Q: The target is an SRPBCC family protein from Nocardia, with this sequence: MSHPRISRPLEISDSVVIAVDPPTAYEHVSDVTQMGRWSPENTGAVLSGSAREVRPGTRFVGSNVRRGFRWHTECVVTVADPGSRFAFAVRKFGIGRPVLPVAVATWEYRFAPVEGGTLVTEIWRDDRVRWPDPVTAVFDRLATGQPGFARYQRGNIRRTLERLKTELEAEVGRA

The starting design is a 64-residue minibinder: GEYTKEELKYELKAILDAADFIRKDLDDDSEDYEELLQVLNFFLEVYLEEVKKFEKQKKRKKKQ

What is the site like?

A: It spans helical target residues including Val135, Val138, Phe139, Arg141 and Leu142, strand residues including Phe69, Trp71 and Phe93, and loops bearing Arg67, Trp131 and Pro132. All structures and binding changes here are computed, not measured.

Q: Is the binder with Leu36Asn and Val46Asp a weaker or stronger partner?

A: Weaker, the predictions say, so the starting design stays. Both replacements make hydrophobic positions in its second helix polar, but neither design settles reliably on the target, so contacts cannot explain the result.

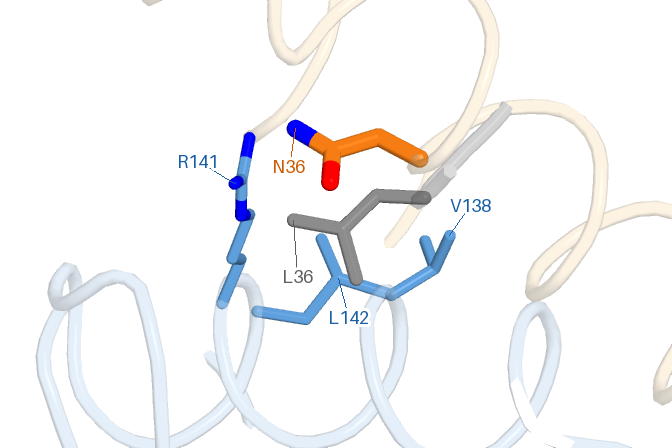
Leu36Asn near target Val138, Arg141 and Leu142, with the old binder overlaid on the new pose, the old side chain gray, the new one orange and target residues blue. In every panel, a dashed line is a polar contact in that particular model; only those that persist from model to model count as bonds in the text.

Q: Should I prioritize Val46Tyr?

A: No, predicted binding falls, and it is dropped. The ring may be too bulky, though the binder's placement remains too uncertain to tell.

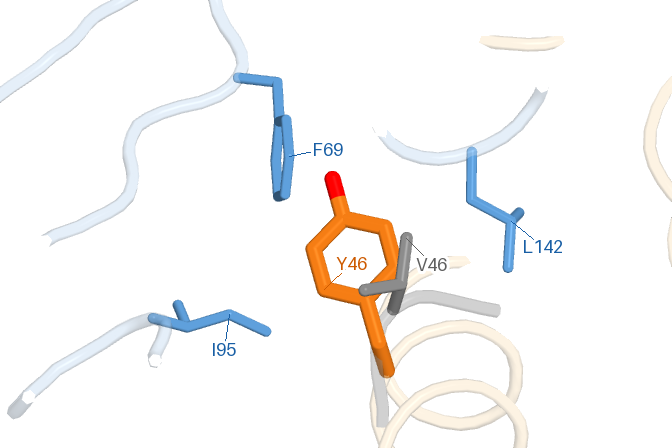
Val46Tyr with target Phe69, Ile95 and Leu142.

Q: Does Lys53Arg do anything to binding at all?

A: Yes, it greatly strengthens predicted binding, giving the best design so far. The binder now has a defined placement, with Arg53, in its second helix, resting on target Phe69 and hydrogen-bonding to the backbone of target Gly68. The charge is unchanged, so arginine's broader, flatter tip probably suits this spot better than lysine's amine.

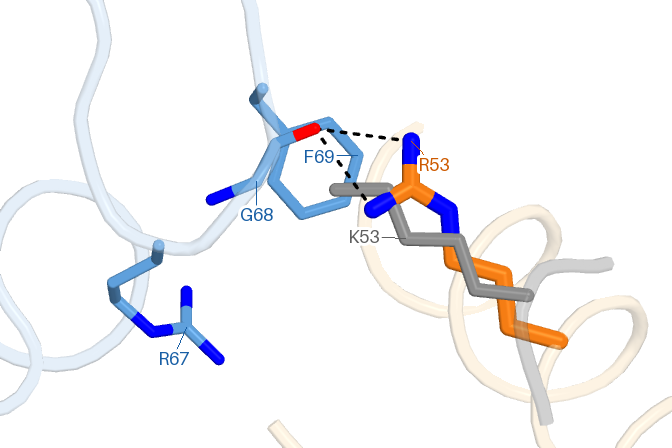
Lys53Arg with target Arg67, Gly68 and Phe69.

Q: Does adding Glu2Asp and Lys58Gln make a weaker or stronger partner?

A: Apparently neither, as modelled, so neither is kept. These positions, in the opening loop and late in the second helix, make no lasting target contact before or after.

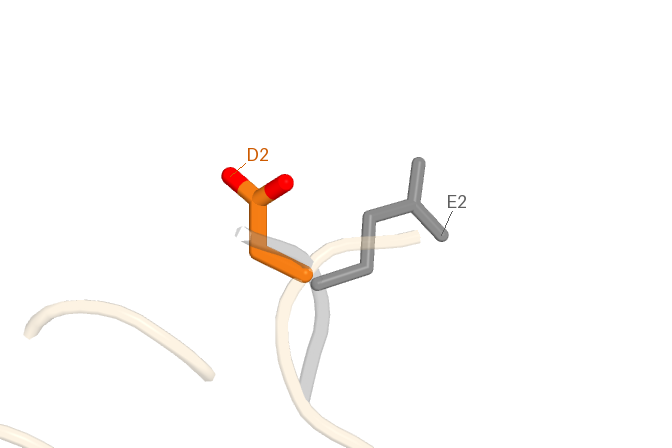
Glu2Asp, with no target residue near enough to draw.

Q: Should I prioritize Leu36Glu with Phe42His?

A: No, predicted binding falls sharply, and both are discarded. In the second helix, Leu36 lies against target Trp131 and Pro132, while Phe42 nestles among target Trp71, Phe93, Gly94, Leu100 and Phe139. The variant has no reliable placement, plausibly because polar side chains suit these greasy surfaces poorly.

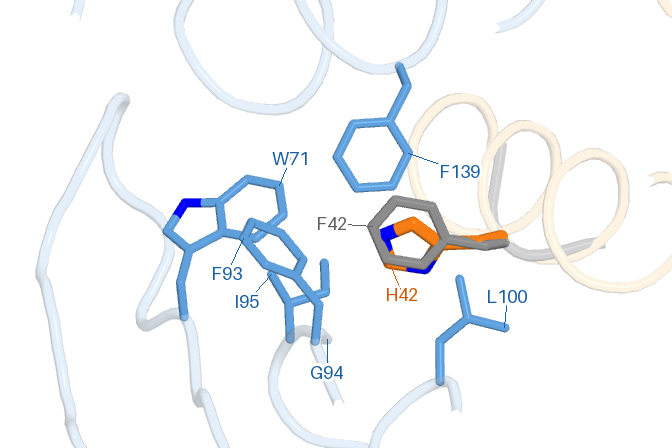
Phe42His, overlaid on the earlier design's pose, with target Trp71, Phe93 and Phe139.

Q: Do Tyr10Trp and Arg53His do anything to binding?

A: Not really, the pair is predicted to be neutral and is not kept. Position 10, in the first helix, loses contact with target Arg141. His53 lacks the bond to target Gly68 and only grazes Phe69. New contacts may compensate: binder Tyr3 hydrogen-bonds to the target's Arg67 backbone, and binder Val46 meets target Trp71.

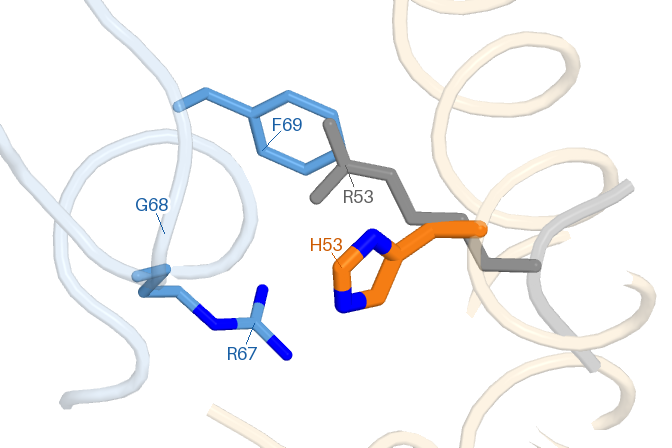
Arg53His with target Arg67, Gly68 and Phe69.

Q: Is the variant with Leu36Gln and Phe42Lys weaker or stronger?

A: Much weaker in the predictions, so it is set aside. Again the binder loses its defined placement. Burying lysine's charge among the target's aromatic rings would be costly, but losing leucine from target Trp131 and Pro132 could matter too.

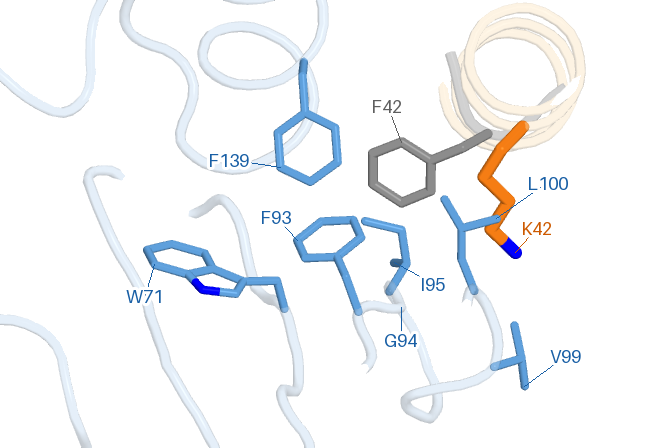
Phe42Lys with target Trp71, Phe93, Leu100 and Phe139.

Q: Should I prioritize Phe43Ser with Glu50Tyr?

A: Yes, predicted binding rises greatly, and this becomes the best design so far. Both sit in the second helix. Glu50 touches target Phe69 and forms a salt bridge with target Arg67. Tyr50 lies against both and target Leu142, hydrogen-bonding to Arg67 and the Leu142 backbone. Ser43 gives up most of phenylalanine's packing on target Val135, Val138, Phe139 and Leu142, while binder Glu11 gains a salt bridge to target Arg141 and binder Ala14 meets target Val138. Tyrosine's reach may help, as may the room serine leaves; this round cannot separate them.

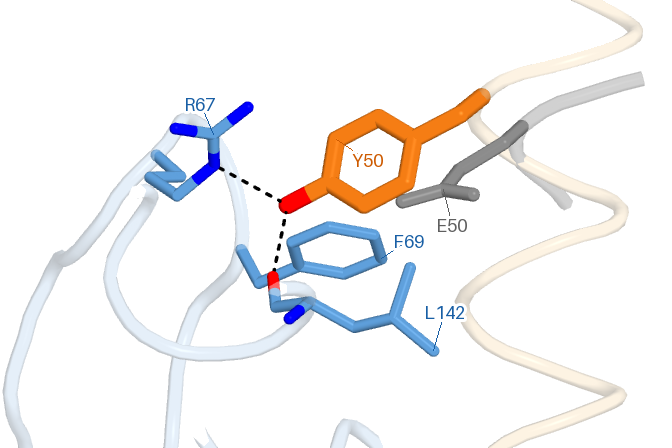
Glu50Tyr with target Arg67, Phe69 and Leu142.

Q: Do Glu45Ala and Tyr50Gln change binding?

A: Yes, they greatly weaken predicted binding and are dropped. Position 45 has no lasting target contact either way. Gln50 retains target Phe69 and the Leu142 backbone bond, but loses Arg67 and the packing against Leu142. Binder Glu11 also loses its salt bridge, although binder Tyr3 and Glu7 pick up target Arg67. The missing ring seems the likelier cause, but it is not isolated.

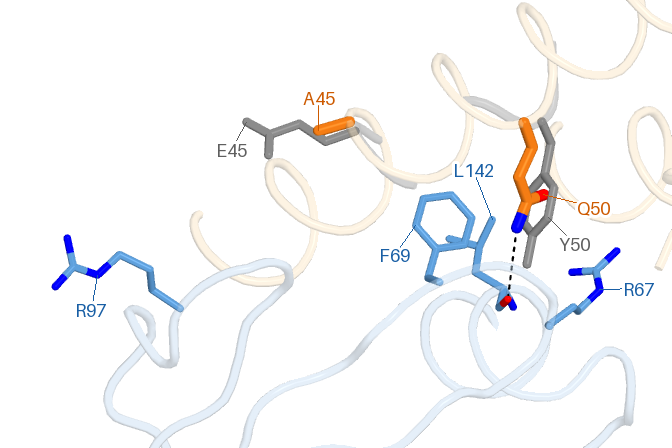
Tyr50Gln and Glu45Ala with target Arg67, Phe69, Arg97 and Leu142.

Q: Do Ile15Arg and Leu36Lys make a weaker or stronger partner?

A: Far weaker, as computed, so neither stays. In the first helix, Ile15 only brushes the target, whereas Arg15 hydrogen-bonds to its backbone at Arg141 and Leu142. Lys36 leaves target Trp131 and Pro132 for Val135. The binder shifts, gaining some contacts, but its Tyr10 and Glu11 stop packing against target Arg141. The new bonds apparently cannot repay the losses.

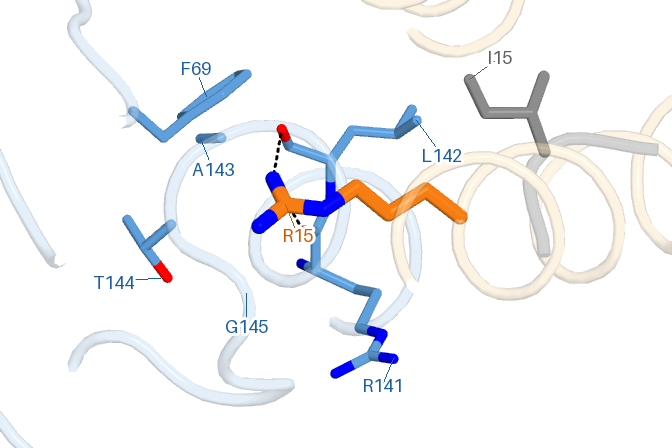
Ile15Arg near target Arg141 and Leu142, with the old binder overlaid on the new pose.

Q: Should I prioritize Tyr3Phe with Tyr47Trp?

A: Yes, predicted binding rises, making this the best design so far. In the opening loop, Tyr3 only skims the target, whereas Phe3 settles against its Leu142. Trp47, in the second helix, keeps tyrosine's contact with that leucine. Binder Ile15 and Leu40 gain packing on target Val138 and Val135 respectively, though some packing on target Arg141 and Arg67 goes. Better hydrophobic cover of the target helix may explain the pair's benefit.

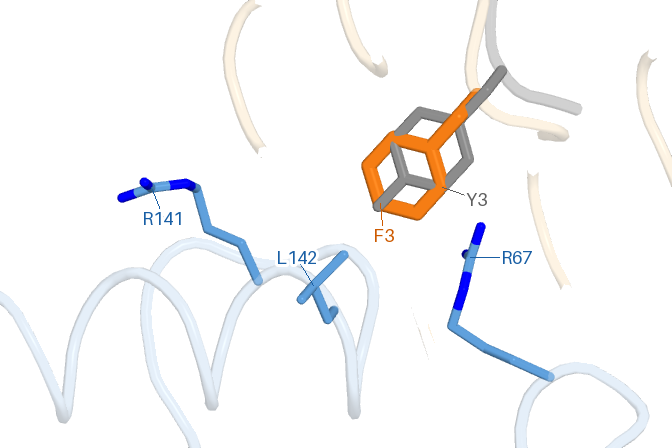
Tyr3Phe with target Arg67, Arg141 and Leu142.

Q: Do Ala18Lys and Val46Leu affect binding at all?

A: Yes, they severely weaken predicted binding and are discarded. Ala18, in the first helix, sits against target Pro134 and Val135, and binder Val46 against target Phe69. The variant cannot be placed reliably. Either larger side chain might crowd the interface, and lysine also brings charge to a nonpolar patch.

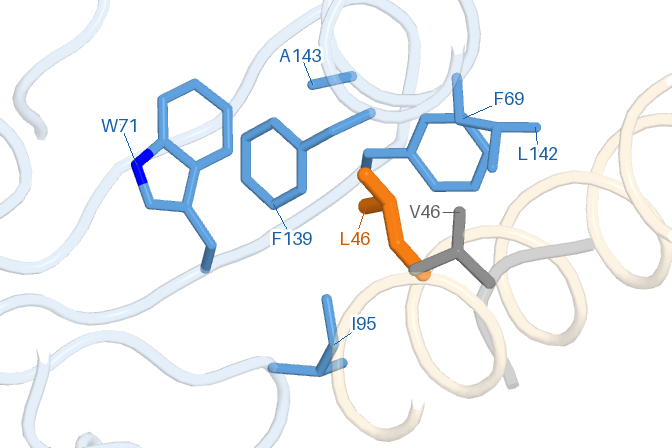
Val46Leu with target Phe69, Trp71, Ile95 and Phe139.

Q: Is the variant with Ala14Pro and Phe21Leu weaker or stronger?

A: Much weaker by prediction, so it is dropped. Both lie in the first helix. Leu21 keeps phenylalanine's contacts with target Pro132 and Pro134, while Pro14 nearly loses alanine's contact with target Val138. Proline lacks the backbone hydrogen-bond donor a helix needs and may distort it, though the smaller residue at 21 could contribute.

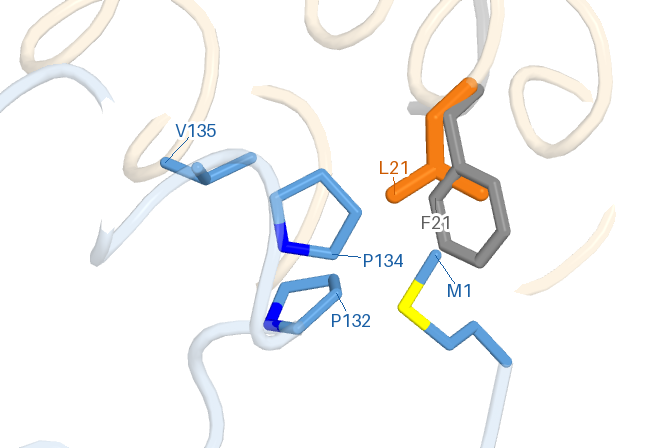
Phe21Leu with target Pro132, Pro134 and Val135.

Q: Should I prioritize Gly1Asp with Glu35Met?

A: There is no particular reason to; predicted binding is about the same, and neither is kept. Binder residue 1 bonds to target Arg67 through its own backbone either way. Met35, in the second helix, still touches target Val102 and trades glutamate's hydrogen bond to target Trp131 for packing, seemingly an even exchange.

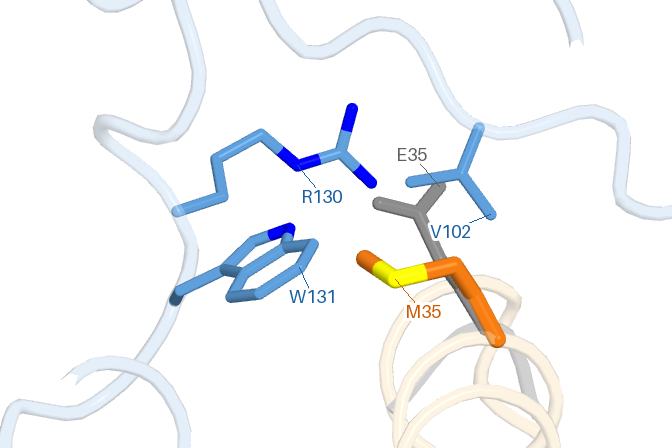
Glu35Met with target Val102, Arg130 and Trp131.

Q: Do Leu36Phe and Phe42Met do anything to binding?

A: Yes, they weaken it in the model and are left out. Phe36 keeps leucine's target partners, Trp131, Pro132 and Val135. Met42 holds target Phe93, Ile95 and Leu100 but loses Trp71, Gly94 and Phe139. This suggests that a flexible chain fills the pocket less well than a ring, although both replacements may contribute.

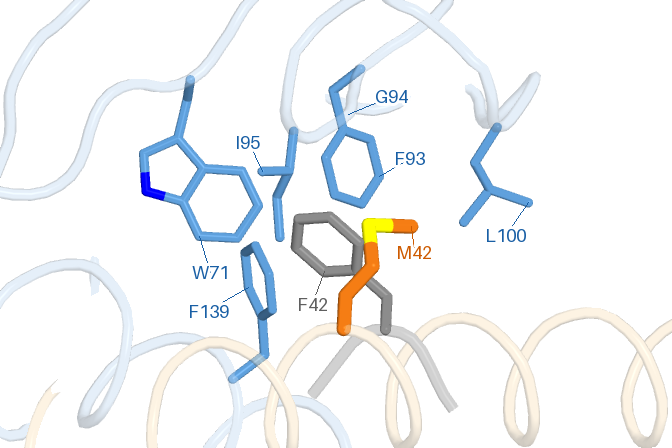
Phe42Met with target Trp71, Phe93, Leu100 and Phe139.

Q: Do Glu11Trp and Arg53Val make a weaker or stronger partner?

A: Far weaker, the predictions indicate, so neither stays. Trp11, in the first helix, touches target Arg67, Arg141 and Leu142 but cannot form glutamate's salt bridge to Arg141. Val53 still meets target Phe69 but loses arginine's bonds to the target backbone at Arg67 and Gly68. Removing both polar anchors together probably costs more than the added packing returns.

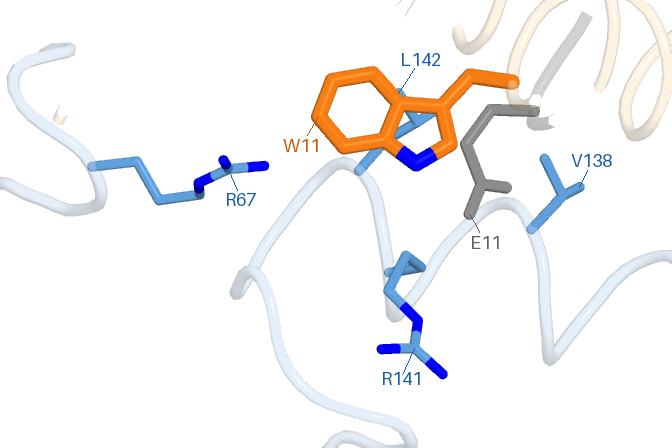
Glu11Trp with target Arg67, Val138, Arg141 and Leu142.

Q: Should I prioritize Gly1Asp alone?

A: Not particularly; expected binding is essentially unchanged, and glycine stays. The hydrogen bond to target Arg67 persists, presumably because it uses the binder's backbone and needs no side chain.

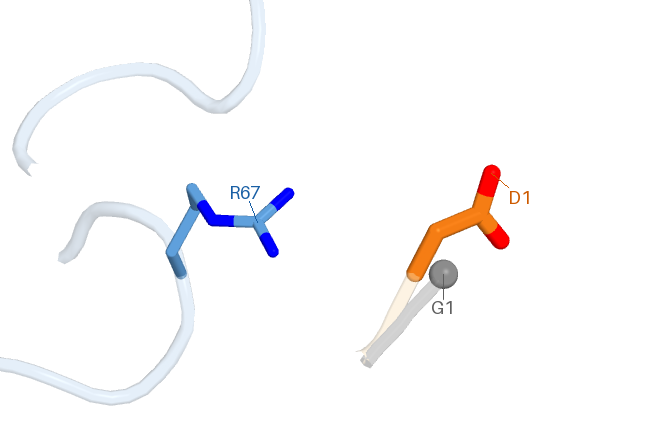
Gly1Asp with target Arg67.

Q: Which design comes out best overall?

A: The one carrying Tyr3Phe, Phe43Ser, Tyr47Trp, Glu50Tyr and Lys53Arg. It has a confidently modelled interface and is predicted to bind far better than the start.

Its sequence is: GEFTKEELKYELKAILDAADFIRKDLDDDSEDYEELLQVLNFSLEVWLEYVKRFEKQKKRKKKQ

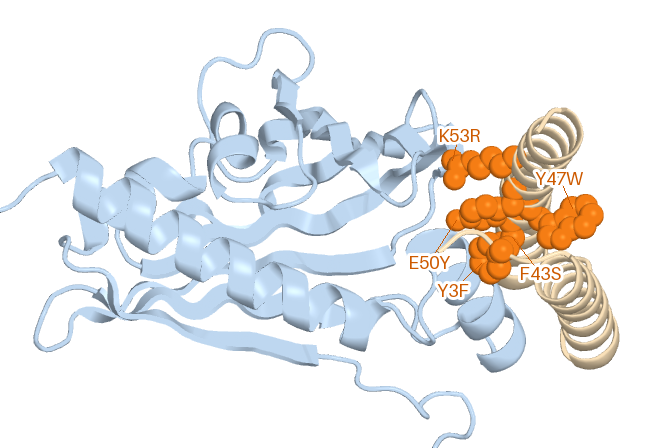
The final complex, with the target pale blue, the binder pale orange and side chains that differ from the start as orange spheres.

Q: What does this target want from a binder?

A: The predictions favor a hydrophobic core with polar anchors around it. In the core, binder Phe42 fills the pocket lined by target Trp71, Phe93 and Phe139, and Leu36 covers target Trp131 and Pro132. The binder's aromatic Phe3, Trp47 and Tyr50 gather around target Leu142. Small residues appear to suit the close approaches: binder Ala14 and Ala18 against the target helix, Val46 against target Phe69, and Ser43 when paired with Tyr50. At the edges, the favored design sets an acid at 11 against target Arg141, and hydrogen-bonding side chains at 50 and 53 against the target's Arg67 and Gly68 loop.

The predictions argue against polar or charged residues at binder positions 36 and 42, extra bulk at 18 and 46, proline in the first helix, losing the ring at 50, and removing the anchors at 11 and 53 together. Most of these lessons come from paired replacements, so each position's share remains an inference.